User: What is the target, and where does the 93-residue minibinder sit on it?

Target: MSPAPITAAGSDVELSDGQLLDAYAWPPEQPDERPRFRFNFVASVDGAASWKGRSGALGDDADRRVFALLRSTADVILVGAGTVRSEGYAGELLPLQTQSLRTAQGYPPHPGVAVVSGSLDLDPRSDFFTAAPVRPLVITAAAASSARRAALERVADVAVAGARTVEPELAAQVLAERGYKRVLCEGGPQLFATFQSAGLVDELCLTLSPAFAPGTAGRITSGTLEAPLQPLLLHHVLRSQDTLLLRYTAGNSRPR

Starting binder: GEEEAEELVSAVLAAEEVARRRLEGAGAGPGERAAGEAAFVRAHAWLIRQARKKNPSITKELVAAAMQRRIPTSTPPEAAVLRRLIPLVRAQD

Here is the predicted structure of the unmutated complex.
């Protein structure tokens, strides 16, 4: 089975996994820099982030290929609790092909996994926790239920990053203390909005699904906070048939 | 089965290309390349064993045969890795 072909826009030359990894390379790490936050989403051309309640319905084989490549380079996968529940995250997230790509790059076969939950509305008996190959990290607020915290501490490391809500700057410090520098953020929309309002979105990798998705589906970001328009710089445009795979970097994210 | 064994070998070869590009980009000399190849072979022998545990229809015989079939159409570095993996796979449980 051949992987879905991906080219640079305007080219017919297919890119290998190695060439794609070069296109998604992380900048060289510097001592004392905060973690770099790369968000990955799929959306329809008309801006819907889901179809019939699931983002996976918008993705195709090219989107899934890039998604696996992004996971192959990250130190930790960061995700909101709502997305863990709605997308059905399992404990072992990476198929063996992605684990192979990680080891080929000198990384452990599995990244860390961190979930953000201010309320700790997470099931400690779920496969996400009990079948995890690396002990998950839960990032929460001090106000969260002590009983829920105690239950989760049996299956996860629990860290506090804020008083009443999870504060993104403190979450970044929690991740840095664990040595996590390359953070792949897989959503959801509230997590994105929270990090965007704090100036902590360093990259957006966006798949544009070549479809209209009419209805009331939300955008890739949500929330009520007002924030100034944040400009982005286009890093690349890749293509697979009618699907576009974009990488943007932030022009004015917080200093590293 | 046989199709899954072929897919596993294809994943190994895609990963070999990634590993080789990484070492070339770092300016690796012959000793570093030899160490990198050995590490790659060890890691992938282990990953193949894990794949077979999860899907017992992927037998060591099917994987070894799939690797042998790919050698004639592989690049020299790909073939070198496959030749080193075959005896390790055959020696698995």

Model: The target is a Micrococcales protein containing a bacterial bifunctional deaminase-reductase C-terminal domain. The site includes helical residues within D17 to D22 and L96 to Q105, plus loop residues S16, E92, Y107 and P109. All structures and outcomes here are computed, and none is confirmed by experiment.

User: Taking the starting binder as the parent sequence, how would A11K change the interaction with the target?

Model: It is predicted to weaken it greatly. A11, on the binder's first helix, rests against target Q97. With lysine, the binder cannot be placed reliably, perhaps because a long, charged side chain fits poorly there. A11 stays.

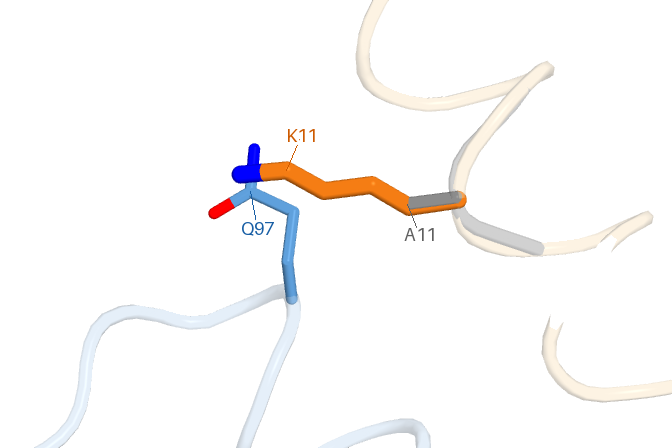
A11K is overlaid on the parent's pose near target Q97, with the old side chain gray, the new one orange and the target blue. Dashes in these pictures mark polar contacts in a single prediction; the description keeps to bonds found in a majority of the models.

User: Which direction does affinity move with A15Q and V18T?

Model: Sharply downward, in the prediction. On the first helix, A15 touches target S100, while V18 nestles among target D17, L21, A104 and Q105. The mutant has no dependable docking arrangement. Added bulk at 15 or polarity at 18 could be responsible, and neither change is kept.

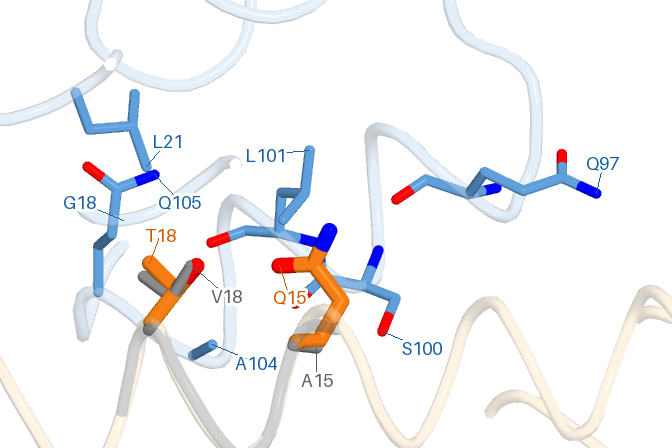
A15Q and V18T are overlaid on the parent's pose near target L21, S100, A104 and Q105.

User: Is the A15H and R21H mutant better, worse or tied?

Model: Far worse, as modelled, so it is set aside. In the parent, first-helix R21 lies against target G18 and Q19 and forms a salt bridge with D22. Histidine might crowd target S100 at position 15 or fail to supply that bridge at 21, but the mutant's placement is too uncertain to tell.

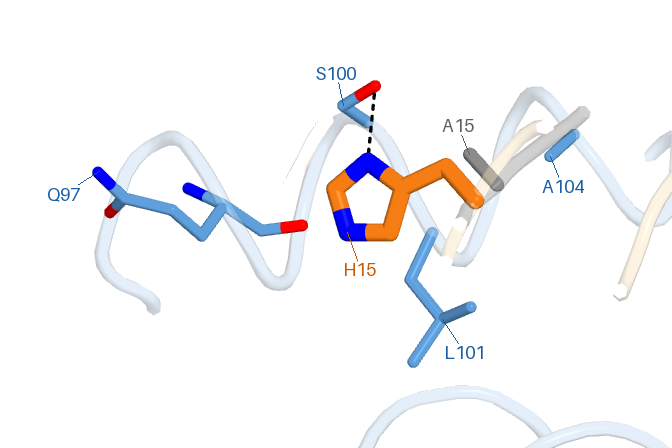
A15H is shown with target Q97, S100, L101 and A104.

User: How would A19M with R22K affect the interaction?

Model: It is predicted to strengthen it greatly, and this mutant becomes the parent sequence. On the first helix, M19 touches target A104 as alanine does. K22 retains arginine's packing and backbone hydrogen bond with target Q105 and adds a hydrogen bond to Y107.

Elsewhere, binder F40 and A43 now meet target A104 and T103, respectively, and binder E7 hydrogen-bonds to the backbone of target M1. The second helix may be seating more closely, though neither change can be credited alone.

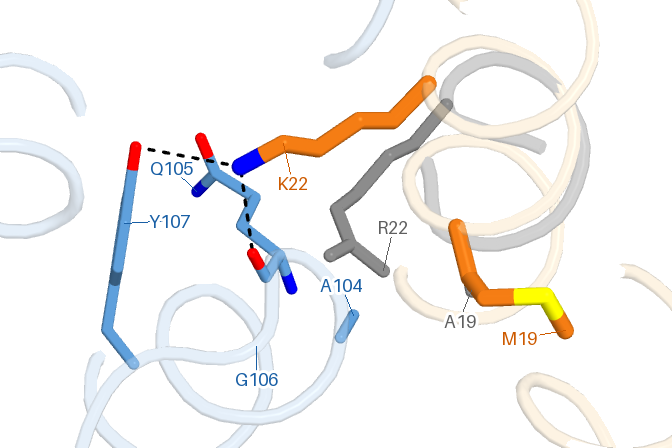
A19M and R22K are shown with target A104, Q105, G106 and Y107.

User: Which way does affinity go with R21V and K22R?

Model: Steeply downward, by the prediction, so the parent stands. V21 makes no lasting contact, giving up the bridge to target D22. R22 still touches target Q105 but hydrogen-bonds to the A104 backbone instead of Q105 and Y107. Binder E7 and E17 also lose their hydrogen bonds, suggesting a wider disturbance.

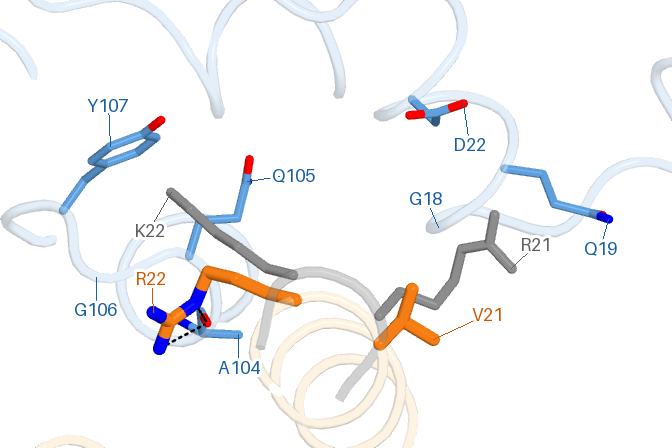
R21V and K22R are shown with target G18, Q19, D22, A104, Q105 and Y107.

User: How would you tag G25S with A43F: better, worse or tie?

Model: A predicted tie, and neither is carried forward. First-helix position 25 has no stable contact either way. On the second helix, F43 extends alanine's contact with target T103 to Q99 and P109, while binder W46 and K54 reach target L96. However, binder A15 leaves target S100, binder L47 leaves target Q99, and binder K22 loses its bond to the Q105 backbone. The gains and losses may cancel.

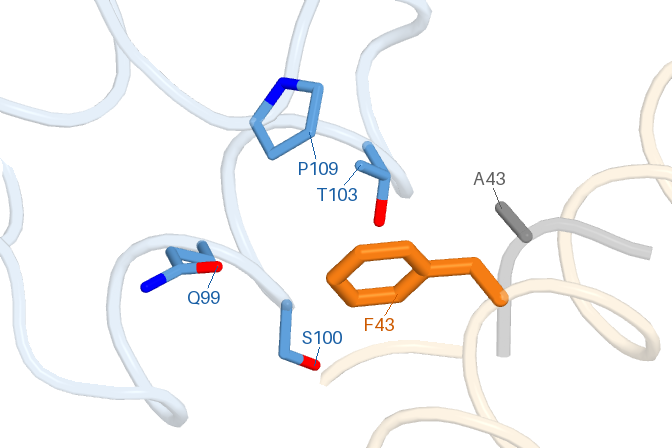
A43F is shown with target Q99, S100, T103 and P109.

User: What would E17H do to the interaction?

Model: It is expected to weaken it severely. Binder E17, on the first helix, hydrogen-bonds to target S16 and the G18 backbone. Histidine leaves the binder without a trustworthy placement, possibly because its ring cannot reproduce the carboxylate's bonds. E17 stays.

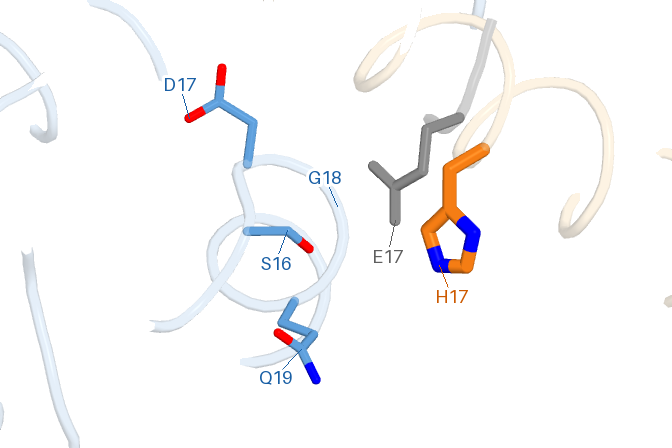
E17H is shown with target S16, D17, G18 and Q19.

User: Where does affinity move with K22F?

Model: Downward, as computed, so K22 remains. Phenylalanine still leans on target Q105, but its side chain cannot make lysine's hydrogen bonds to the Q105 backbone and Y107. Packing alone seems a poor substitute.

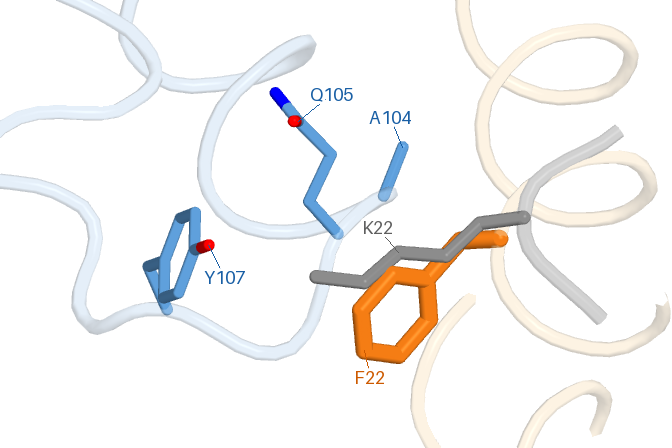
K22F is shown with target A104, Q105 and Y107.

User: Better, worse or tie for M19R with F40N?

Model: Far worse in the prediction, and both are dropped. Binder M19 and F40 both cover target A104, whereas R19 only grazes it and N40 has no lasting contact. Binder A14 gains target D17, but binder K22, A43 and H44 lose their links to target Y107, T103 and S100, respectively. Polar side chains probably suit A104's methyl group poorly.

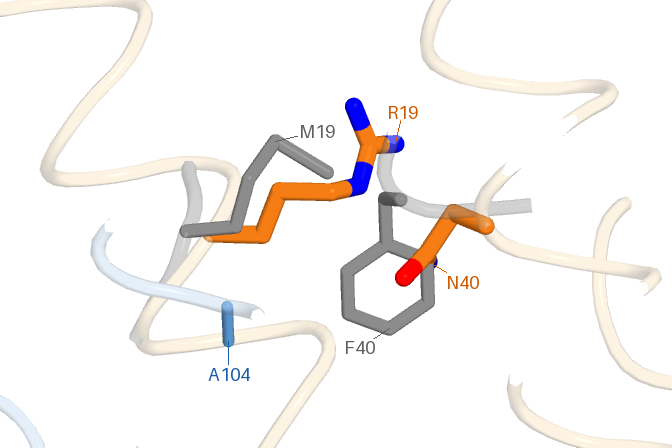
M19R and F40N are shown with target A104.

User: How would E17D with K54L alter the interaction?

Model: It is predicted to weaken it, so the parent is unchanged. Aspartate keeps the charge but is shorter, and only brushes target S16 and G18. On the second helix, L54 trades lysine's salt bridge with target E92 for packing against L96. Binder R21 also loses target Q19, and binder K22 comes near the like charge of target R182. Either change could account for the decline.

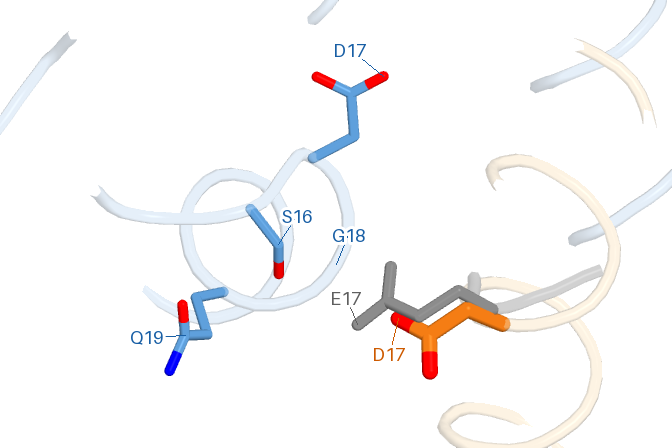
E17D is shown with target S16, D17, G18 and Q19.

User: Which direction does affinity take with L8I?

Model: Upward, as modelled, and I8 joins the parent sequence. First-helix L8 has no consistent contact, whereas isoleucine meets target L96. Branching nearer the backbone may position it better against that hydrophobic side chain. The gain comes despite lost hydrogen bonds from binder E7 and K22 to target M1 and Y107.

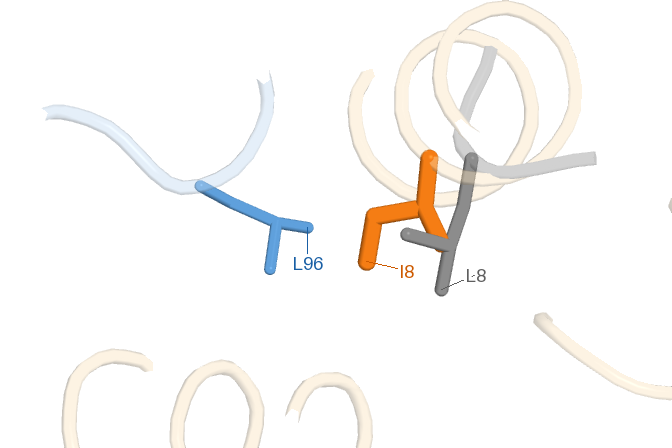
L8I is shown with target L96.

User: Which tag fits F40N alone: better, worse or tie?

Model: Worse, by the prediction, so F40 stays. Its ring reaches from the second helix onto target A104, while asparagine only skims T103 and A104. Tested alone, this change suggests that the large hydrophobic side chain matters in its own right.

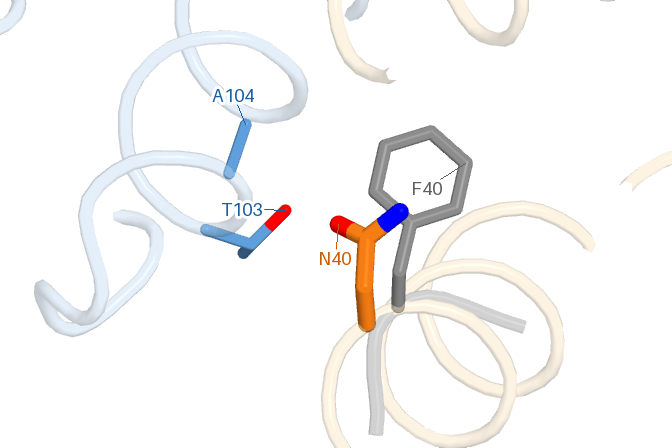
F40N is shown with target T103 and A104.

User: How would R21K change the interaction?

Model: It is predicted to weaken it greatly and is not kept. Although still positive, lysine loses the bridge to target D22 and the packing against G18 and Q19, merely grazing S16. Binder E17 loses its hydrogen bonds, and binder V18 leaves target D17. Arginine's reach and flat guanidinium group appear to matter beyond charge.

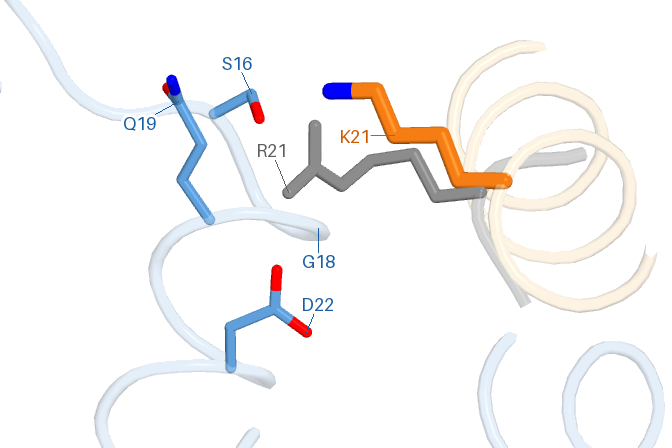
R21K is shown with target S16, G18, Q19 and D22.

User: Which way does R21S move affinity?

Model: Downward, in the prediction, so R21 remains. Serine cannot form the salt bridge and scarcely reaches target G18, while binder V18 loses target A104. The contacts do not clearly explain why this costs less than lysine, though binder E17 keeps its bonds here.

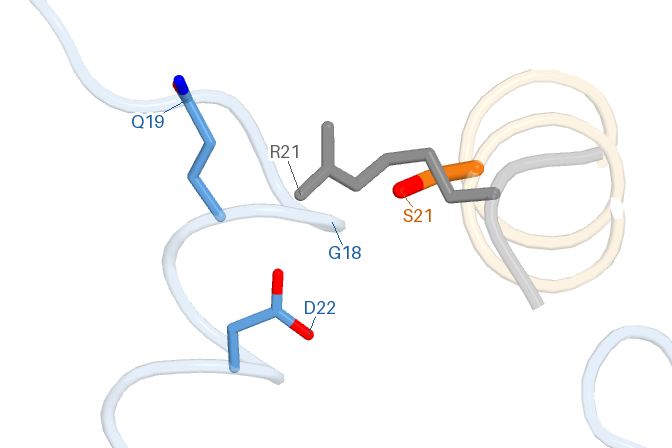
R21S is shown with target G18, Q19 and D22.

User: Is A11I with W46E better, worse or tied?

Model: Better, as computed, and both enter the parent sequence. I11 keeps alanine's contact with target Q97 and adds L96. Second-helix W46 only brushes target P109, and E46 has no stable contact. Extra hydrophobic packing is a plausible cause, although the changes are not separated. Given A11K, position 11 seems to accept some bulk if it is compact and nonpolar.

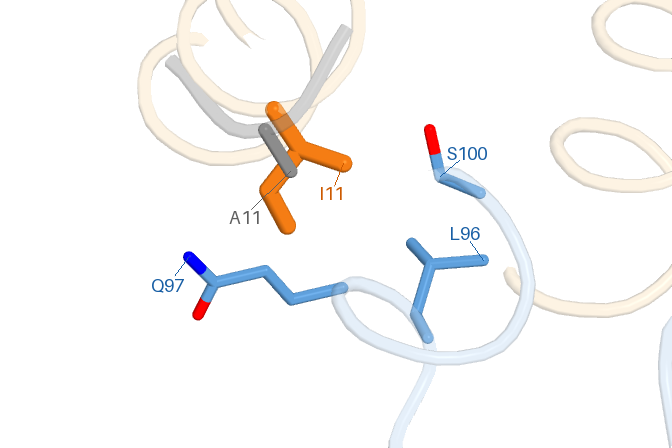
A11I is shown with target L96, Q97 and S100.

User: Which design is best overall?

Model: The one carrying L8I, A11I, A19M, R22K and W46E. It is predicted to bind far better than the start, with a confidently modelled interface that again includes the bond from binder K22 to target Y107.

Final binder: GEEEAEEIVSIVLAAEEVMRRKLEGAGAGPGERAAGEAAFVRAHAELIRQARKKNPSITKELVAAAMQRRIPTSTPPEAAVLRRLIPLVRAQD

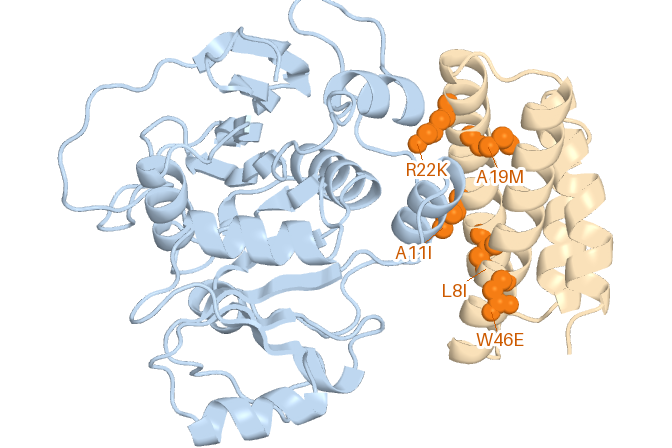
The final complex shows the target in pale blue and the binder in pale orange, with side chains that differ from the start as orange spheres.

User: What does this target want from a binder?

Model: The predictions favor hydrophobic side chains against target L96, supplied by I8, I11 and L47, and around target A104, supplied by V18, M19 and F40. They also favor precise polar partners: binder E17 for target S16 and G18, R21 for target D22, and K22 for target Q105 and Y107. Binder A15 and H44 meet target S100, and binder K54 pairs with target E92, though no mutant isolates their roles.

They disfavor lysine at 11, histidine at 17, phenylalanine at 22, asparagine at 40 and every tested replacement of R21, even lysine. Paired changes also suggest caution with bulk at 15, a shorter acid at 17, polarity at 18 or 19, and removing the charge at 54.